# Editing a minibinder against ribosome-binding factor A

Target, bacterial ribosome-binding factor A: MESVRQQKVARLILKEMADIFLKESRVLFGNVFISITVVRMSPDLSVAKLYLSIMLQEDKNAILKEIKVHTKELRKLLGERIRKQVRIIPEIIFYLDDNVDYANHMDDVLSKITIPKKEDENFDPNQYPGLKE

Starting minibinder, 75 residues in three helices: SDAELDRIRFEQYLQVRDMALDRARKAKSLAEIQKIAAAGEEGLKFLARFVQSEELKEKARQVFEGFKAEVAKLQ

Here is the predicted structure of the unmutated complex.
Amino acid sequence: MESVRQQKVARLILKEMADIFLKESRVLFGNVFISITVVRMSPDLSVAKLYLSIMLQEDKNAILKEIKVHTKELRKLLGERIRKQVRIIPEIIFYLDDNVDYANHMDDVLSKITIPKKEDENFDPNQYPGLKE
Amino acid sequence: SDAELDRIRFEQYLQVRDMALDRARKAKSLAEIQKIAAAGEEGLKFLARFVQSEELKEKARQVFEGFKAEVAKLQ
Repeated sequence: MESVRQQKVARLILKEMADIFLKESRVLFGNVFISITVVRMSPDLSVAKLYLSIMLQEDKNAILKEIKVHTKELRKLLGERIRKQVRIIPEIIFYLDDNVDYANHMDDVLSKITIPKKEDENFDPNQYPGLKE
Repeated sequence: SDAELDRIRFEQYLQVRDMALDRARKAKSLAEIQKIAAAGEEGLKFLARFVQSEELKEKARQVFEGFKAEVAKLQ
């Protein structure tokens, strides 16, 4: 279970990294779109694990590998945005979060069902950085 | 509830729409257009789940319908 500090820093990193990917992904990775589904912090706030959804690409692992090559540059950009708000700039680790099944069902099957109710019952605030809270 | 993140998620949604249309317009066959359009639809449906406000959800639906209409023009 993540502390309040872990959740706050995770939310900050998710927000700032999402904006970085929005602005930089075309230049760094070409015609590929990357979104961050969740950020998890280590207890000492020294490591941030970023779970990514990669779209418009058949070989998502090849793109993940390319993102990892740019880790130092991405961490530098992140640090420039958050350095006044955190004690340390965490090390960044990227993972693939392939939630394609949710995208396929969201609009067609579950638009009128309270799907978040069952997923909310399994919802771990630490997995999603309190976007609704 | 986080309005700034909500707007960022919607901007990502628009970016996927733009990228998918750009790729579809540059495709050299109907089969390529259909493949790109299907991937774009899947991406937009996935990203729509992260948009929280009812205002932006409705805009996302309008964008999605516009995307399908633009793809139909290419076919």

The site spanned a helical stretch of the target (Arg11 to Leu22), strand residues including Phe33, Thr37 and Met55, and loop residues Asn31 and Leu56. The binder's first helix lay across it, with salt bridges near its N-terminus and mostly nonpolar contacts further along, while the second helix reached the strands.

All structures and binding changes here are computational predictions, not laboratory observations. Each candidate was compared with the parent sequence, meaning the best design up to that point.

## Aspartate 2 to alanine, leucine 5 to phenylalanine, glutamate 11 to lysine

Predicted affinity decreased sharply, and the candidate could not be placed reliably. In the parent's first helix, Asp2 paired with target Arg11, Leu5 rested on target Leu14, and Glu11 lay against target Leu22. A lost salt bridge or a bulky ring may have outweighed any relief of repulsion between Glu11 and target Asp19.

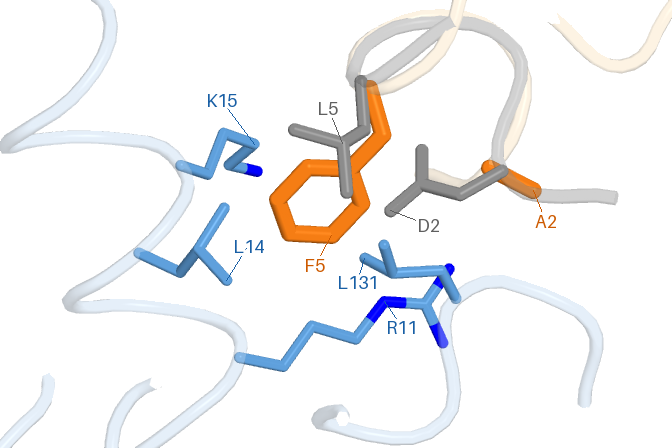
Leucine 5 to phenylalanine and aspartate 2 to alanine near target Arg11 and Leu14, with old side chains gray, new ones orange and target residues blue. These views use one predicted model apiece and draw its polar contacts as dashes; a bond that most other predictions lack is treated as absent in the text.

## Leucine 5 to threonine, alanine 20 to tryptophan, glutamate 42 to methionine

This candidate underperformed in silico, with no dependable binding geometry. Threonine offers target Leu14 less nonpolar surface, and tryptophan might crowd target Leu56, which binder Ala20 had only grazed. Glu42, on the second helix, had made marginal contact. None of the three could be singled out.

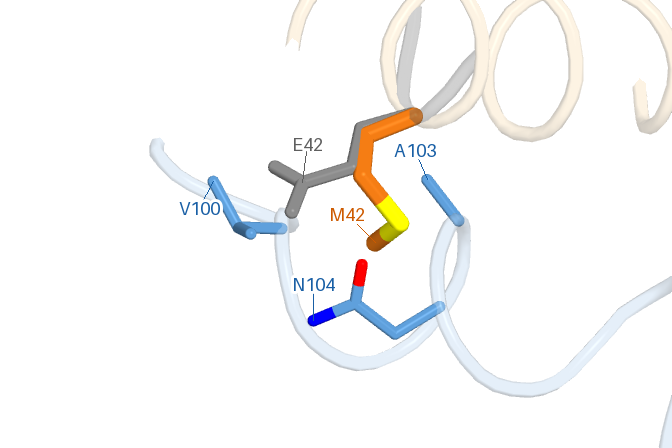
Glutamate 42 to methionine beside target Val100, Ala103 and Asn104.

## Glutamine 12 to methionine

Predicted affinity was essentially unchanged. Methionine kept this first-helix position against target Phe33 and added target Ala18 and Leu22. However, the binder shifted and its Arg9 lost a hydrogen bond to the target Ile36 backbone, so gains and losses may have cancelled.

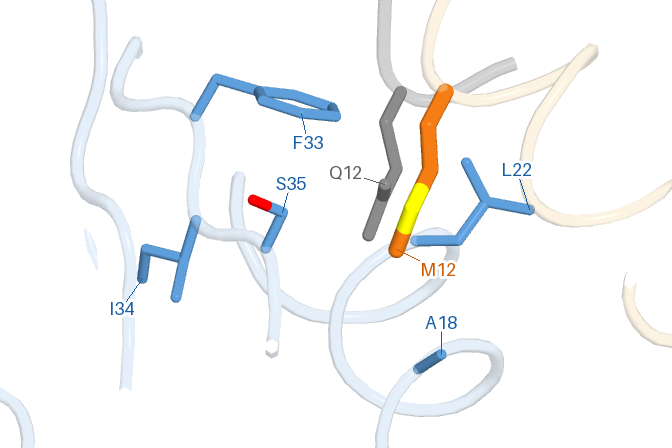
Glutamine 12 to methionine among target Ala18, Leu22 and Phe33.

## Glutamate 4 to lysine, isoleucine 8 to lysine, arginine 23 to tyrosine

These first-helix edits made a far poorer predicted binder, of uncertain placement. Binder Glu4 had paired with target Lys15, Ile8 had covered target Ala18, and Arg23 had hydrogen-bonded to the target Leu56 backbone. Two new positive charges near Lys15 were a plausible cause, though the tyrosine could also have contributed.

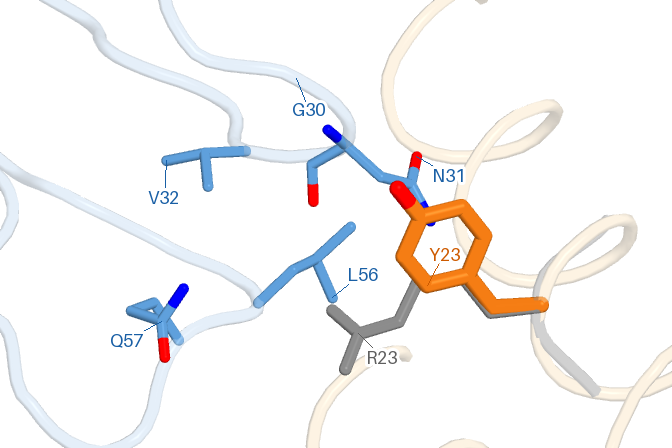
Arginine 23 to tyrosine near target Asn31 and Leu56.

## Aspartate 2 to isoleucine, glutamate 11 to asparagine, alanine 20 to glycine

Predicted affinity decreased, and no trustworthy complex emerged. Isoleucine cannot replace the salt bridge from binder Asp2 to target Arg11, asparagine has less reach toward target Leu22, and glycine tends to destabilize helices. Any of these could have hurt the first helix's fit.

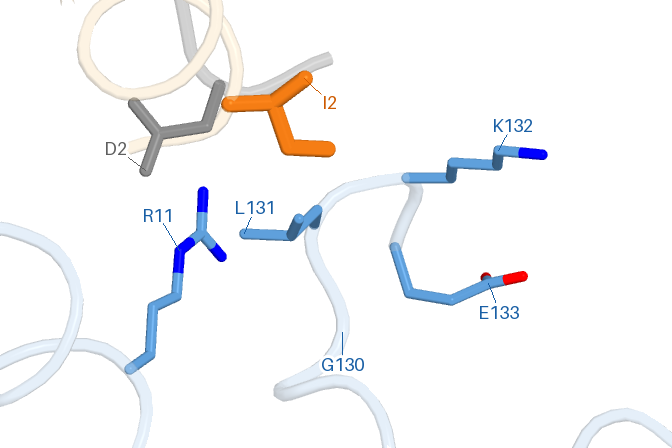
Aspartate 2 to isoleucine near target Arg11 and Leu131.

## Leucine 5 to arginine

On its own, this edit underperformed heavily in silico. Binder Leu5 had sat against target Leu14, flanked by the target's Arg11 and Lys15. The new arrangement was unresolved, but arginine probably spoiled a hydrophobic contact while bringing positive charge to an already positive patch.

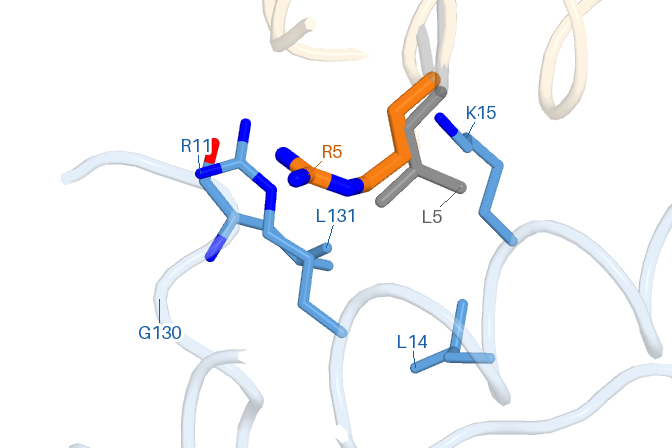
Leucine 5 to arginine among target Arg11, Leu14 and Lys15.

## Valine 16 to leucine

Predicted affinity increased greatly. Valine, midway along the first helix, had touched target Phe33, whereas leucine reached both Phe33 and target Leu56. The longer side chain probably filled the hydrophobic space between them, and leucine also suits helices better. Elsewhere, binder Glu11 no longer sat close to the like-charged target Asp19. This candidate replaced the starting design as the parent sequence.

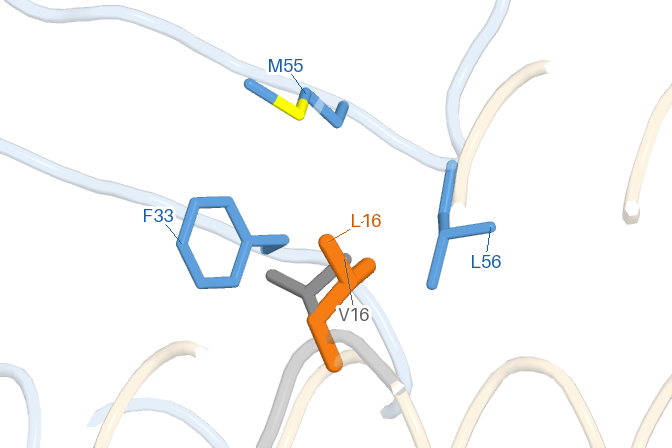
Valine 16 to leucine beside target Phe33, Met55 and Leu56.

## Arginine 23 to lysine

The candidate matched its parent in silico and was not kept. Late in the first helix, arginine had hydrogen-bonded to the backbones of target Asn31 and Leu56. Lysine retained only packing against Leu56, which binder Ala20 now also met. Those hydrogen bonds seemed dispensable, or else were compensated.

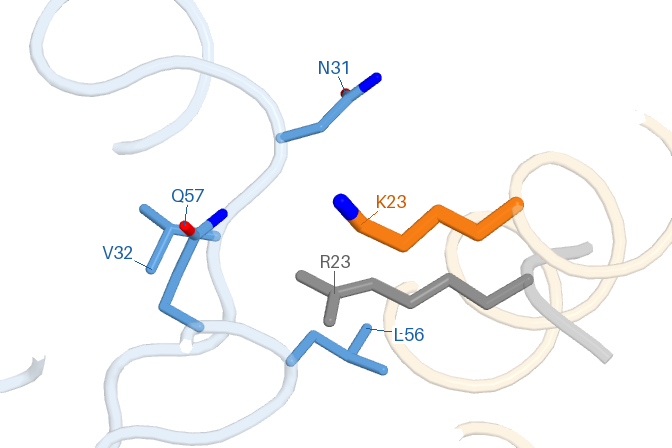
Arginine 23 to lysine near target Asn31 and Leu56.

## Lysine 45 to leucine

Predicted binding held level. Lysine on the binder's second helix had leaned on target Asp107, while leucine merely brushed target Val109. This contact outside the main site apparently mattered little.

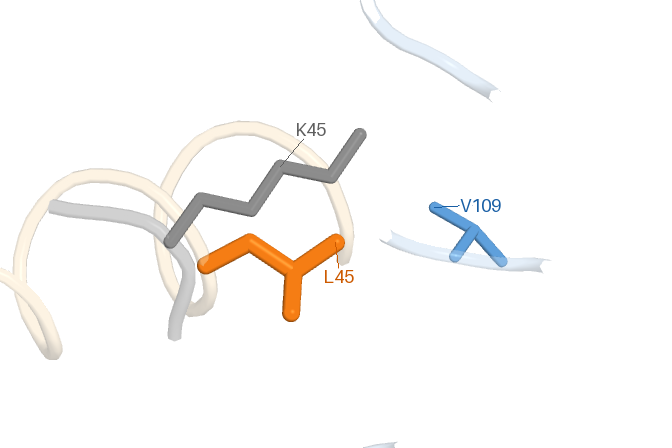
Lysine 45 to leucine near target Val109.

## Phenylalanine 50 to tyrosine

This was neither a better nor a poorer predicted binder. Either ring, projecting from the second helix, lay against target Thr37, so the added hydroxyl seemed tolerated. The binder shifted and picked up contacts with target Leu56, Phe123 and Tyr128, without net benefit.

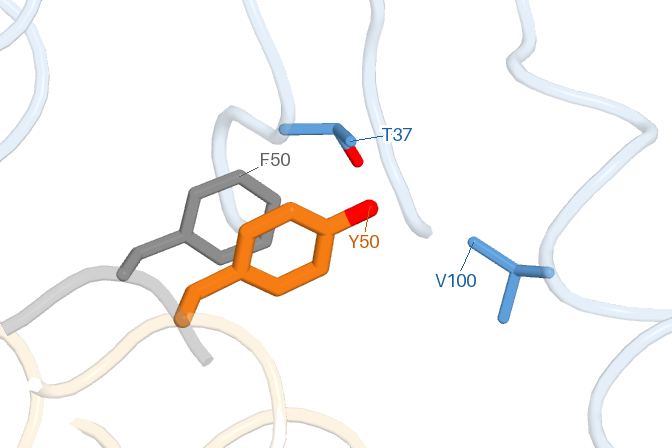
Phenylalanine 50 to tyrosine beside target Thr37 and Val100.

## Lysine 68 to leucine

Predicted affinity stayed about the same. Neither side chain at this third-helix position engaged the target consistently. The binder moved and its Gln12 gained a hydrogen bond to the target Ile34 backbone, but that brought no evident advantage.

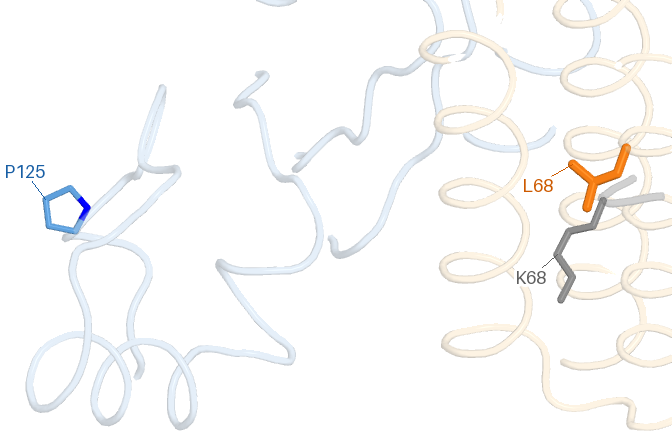
Lysine 68 to leucine with target Pro125.

## Glutamate 42 to tyrosine

In silico, the candidate performed much like the parent sequence. There, second-helix Glu42 had rested on target Met55; in the shifted complex, tyrosine met target Val100 instead. One contact seemed simply to replace another.

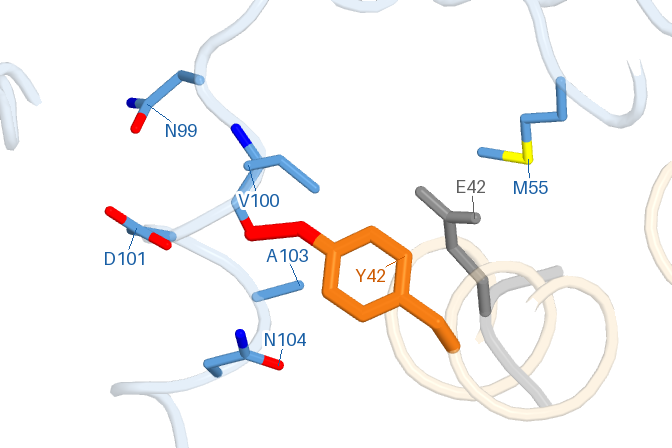
Glutamate 42 to tyrosine near target Met55 and Val100.

## Arginine 9 to glutamine

There was no appreciable change in predicted affinity. Glutamine gave up the hydrogen bond from the first helix to the target Ile36 backbone and found no lasting partner. Binder Ala20 settled against target Leu56 as the complex adjusted. Exposed hydrogen bonds compete with water, which may explain why this one was expendable.

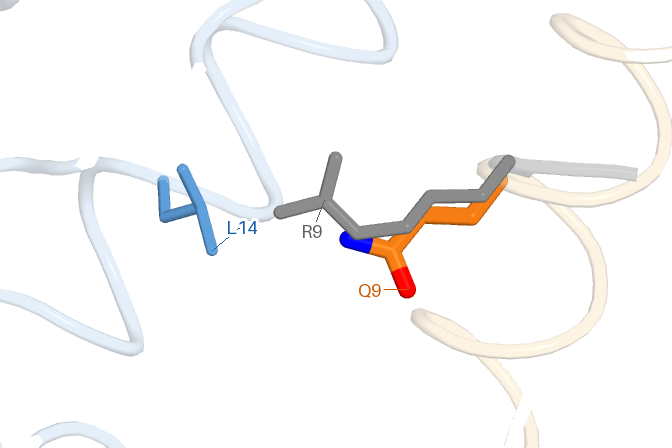
Arginine 9 to glutamine near target Leu14.

## Glutamate 4 to leucine, arginine 9 to methionine, glutamate 42 to aspartate

Together these gave a much poorer predicted binder. Binder Leu4 still touched target Lys15 but could not form the salt bridge. Met9 traded the backbone hydrogen bond for contact with target Thr37, and Asp42 left target Met55. The first helix slid, taking its Ile8 off target Ala18 and Asp19. Because positions 9 and 42 had tolerated other edits, the salt bridge was the leading suspect, although it was not tested alone.

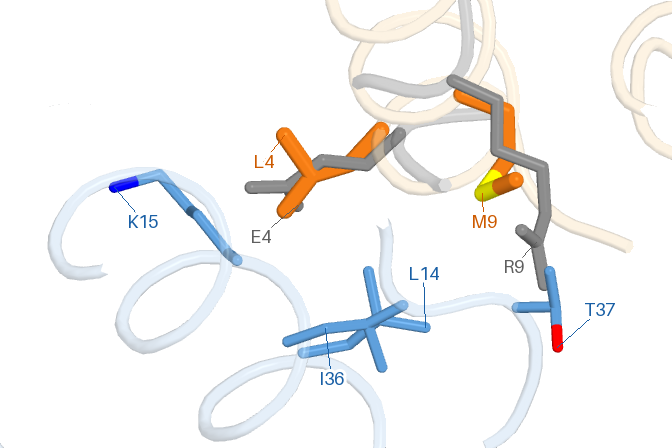
Arginine 9 to methionine and glutamate 4 to leucine near target Lys15, Ile36 and Thr37.

## Leucine 14 to lysine, phenylalanine 46 to arginine, leucine 47 to phenylalanine

This candidate outperformed the parent sequence in silico. On the second helix, Arg46 surrendered most of phenylalanine's contact with the target strands, but Phe47 reached target Phe33 and Ser35, where the parent's Leu47 had made no consistent contact. Binder position 14 stayed off the interface. As the binder shifted, its Asp22 hydrogen-bonded to target Asn31 and its Ala20 met target Leu56.

Moving the aromatic ring toward Phe33 may have consolidated the hydrophobic patch, but the gain belonged to the set. All three edits were carried forward.

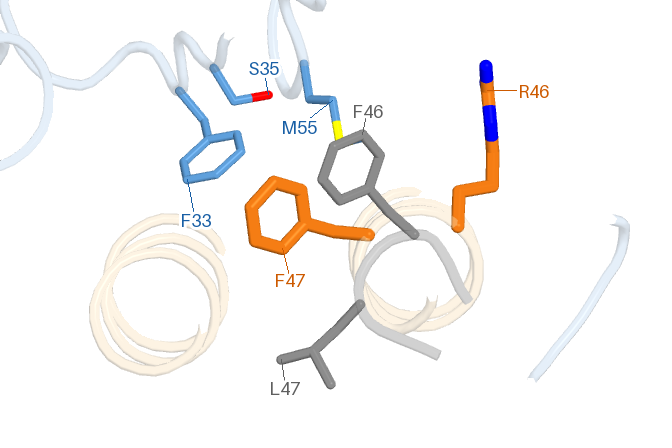
Phenylalanine 46 to arginine and leucine 47 to phenylalanine beside target Phe33, Ser35 and Met55.

## Glutamate 54 to arginine

Reversing this charge left predicted affinity about where it was, and the edit was dropped. Neither residue on the binder's third helix held a target contact, consistent with a position outside the interface.

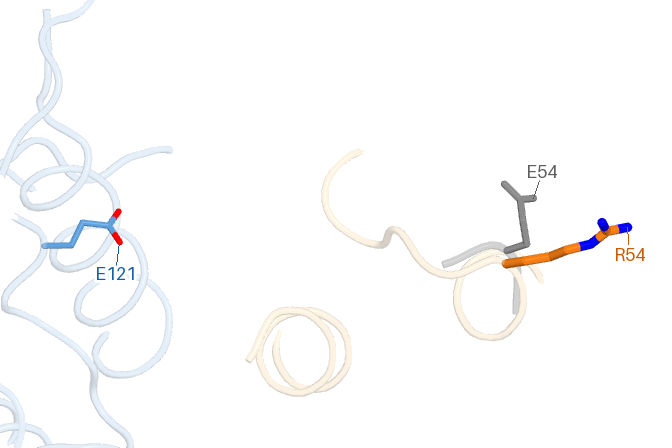
Glutamate 54 to arginine with target Glu121.

## Methionine 19 to serine

The result was a poorer predicted binder. From the first helix, methionine had stretched across target Asn31, Val32 and Phe33, whereas serine only hydrogen-bonded to Asn31. The binder shifted, and its Phe47 left target Phe33 and Ser35. New polar links from binder Arg46 to target Thr37 and Asp97 apparently could not repay the lost packing.

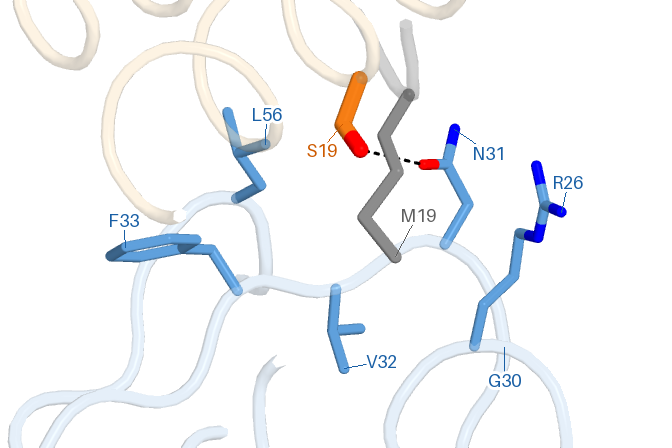
Methionine 19 to serine beside target Asn31, Val32 and Phe33.

## Isoleucine 8 to leucine

Predicted affinity decreased. Isoleucine had contacted target Ala18 and Asp19; leucine kept Asp19 but exchanged Ala18 for target Lys15, which binder Leu5 no longer reached. Since the two side chains are isomers, branching probably determined how the first helix seated over the small alanine.

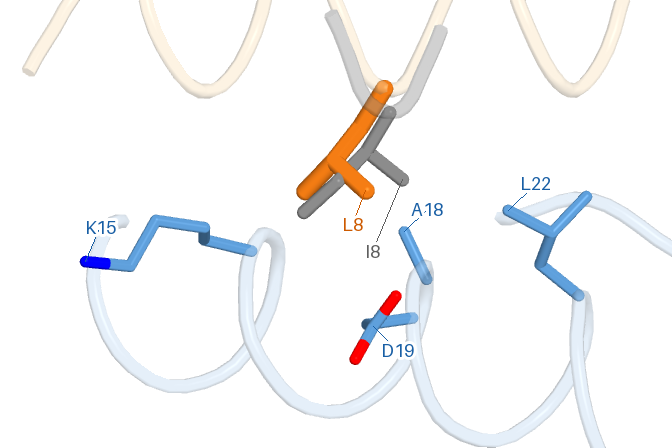
Isoleucine 8 to leucine among target Lys15, Ala18 and Asp19.

## Serine 1 to glutamate, aspartate 2 to serine, leucine 16 to arginine

The candidate underperformed by a wide margin in silico, and its position on the target was unclear. Binder Leu16 had nestled among target Phe33, Met55 and Leu56, where burying a charge would likely be costly. Losing the salt bridge from Asp2 to target Arg11 may have added to that, while the binder's terminal Ser1 had no regular partner.

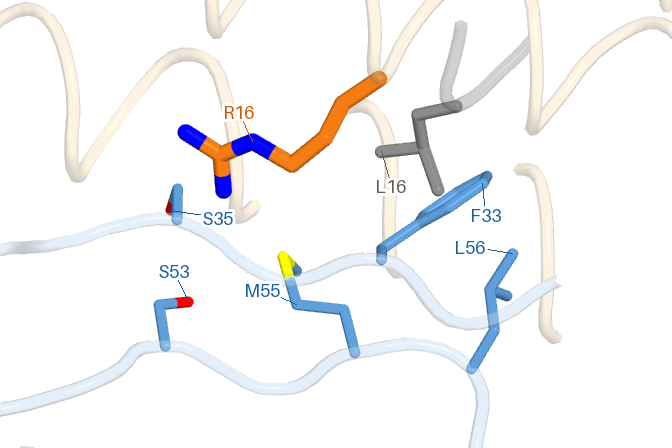
Leucine 16 to arginine among target Phe33, Met55 and Leu56.

## The final design and what the target wants

The best design combined valine 16 to leucine, leucine 14 to lysine, phenylalanine 46 to arginine and leucine 47 to phenylalanine. It was a far better predicted binder than the start, with a confidently modelled interface.

Final sequence: SDAELDRIRFEQYKQLRDMALDRARKAKSLAEIQKIAAAGEEGLKRFARFVQSEELKEKARQVFEGFKAEVAKLQ

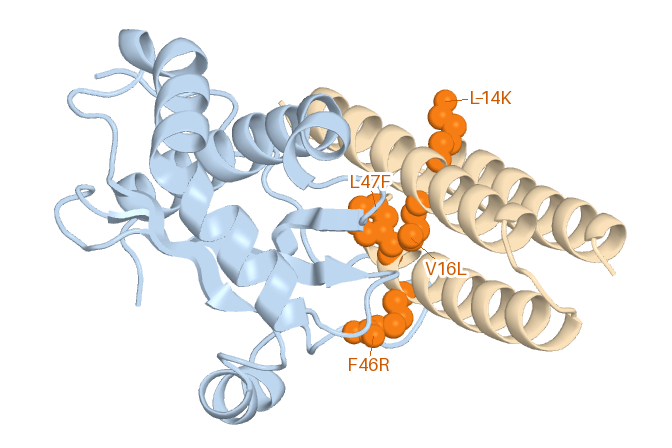
The final complex, with the target pale blue, the binder pale orange and side chains that differ from the start as orange spheres.

The predictions favored hydrophobic coverage around target Phe33, Met55 and Leu56. Leucine at binder position 16 had the clearest support, methionine beat serine at 19, and phenylalanine at 47 was part of a beneficial combination. Along the target helix, they favored binder Leu5 and Ile8. Acidic residues at binder positions 2 and 4, facing target Arg11 and Lys15, also looked worth keeping, though that evidence came only from combined edits.

Binder positions 9, 12, 23, 42, 45, 50, 54 and 68 each accepted a single edit without predicted gain. The predictions argued against positive charge at binder position 5, and probably at 4, 8 and 16, against a small polar residue at 19, and against treating leucine and isoleucine as interchangeable at 8.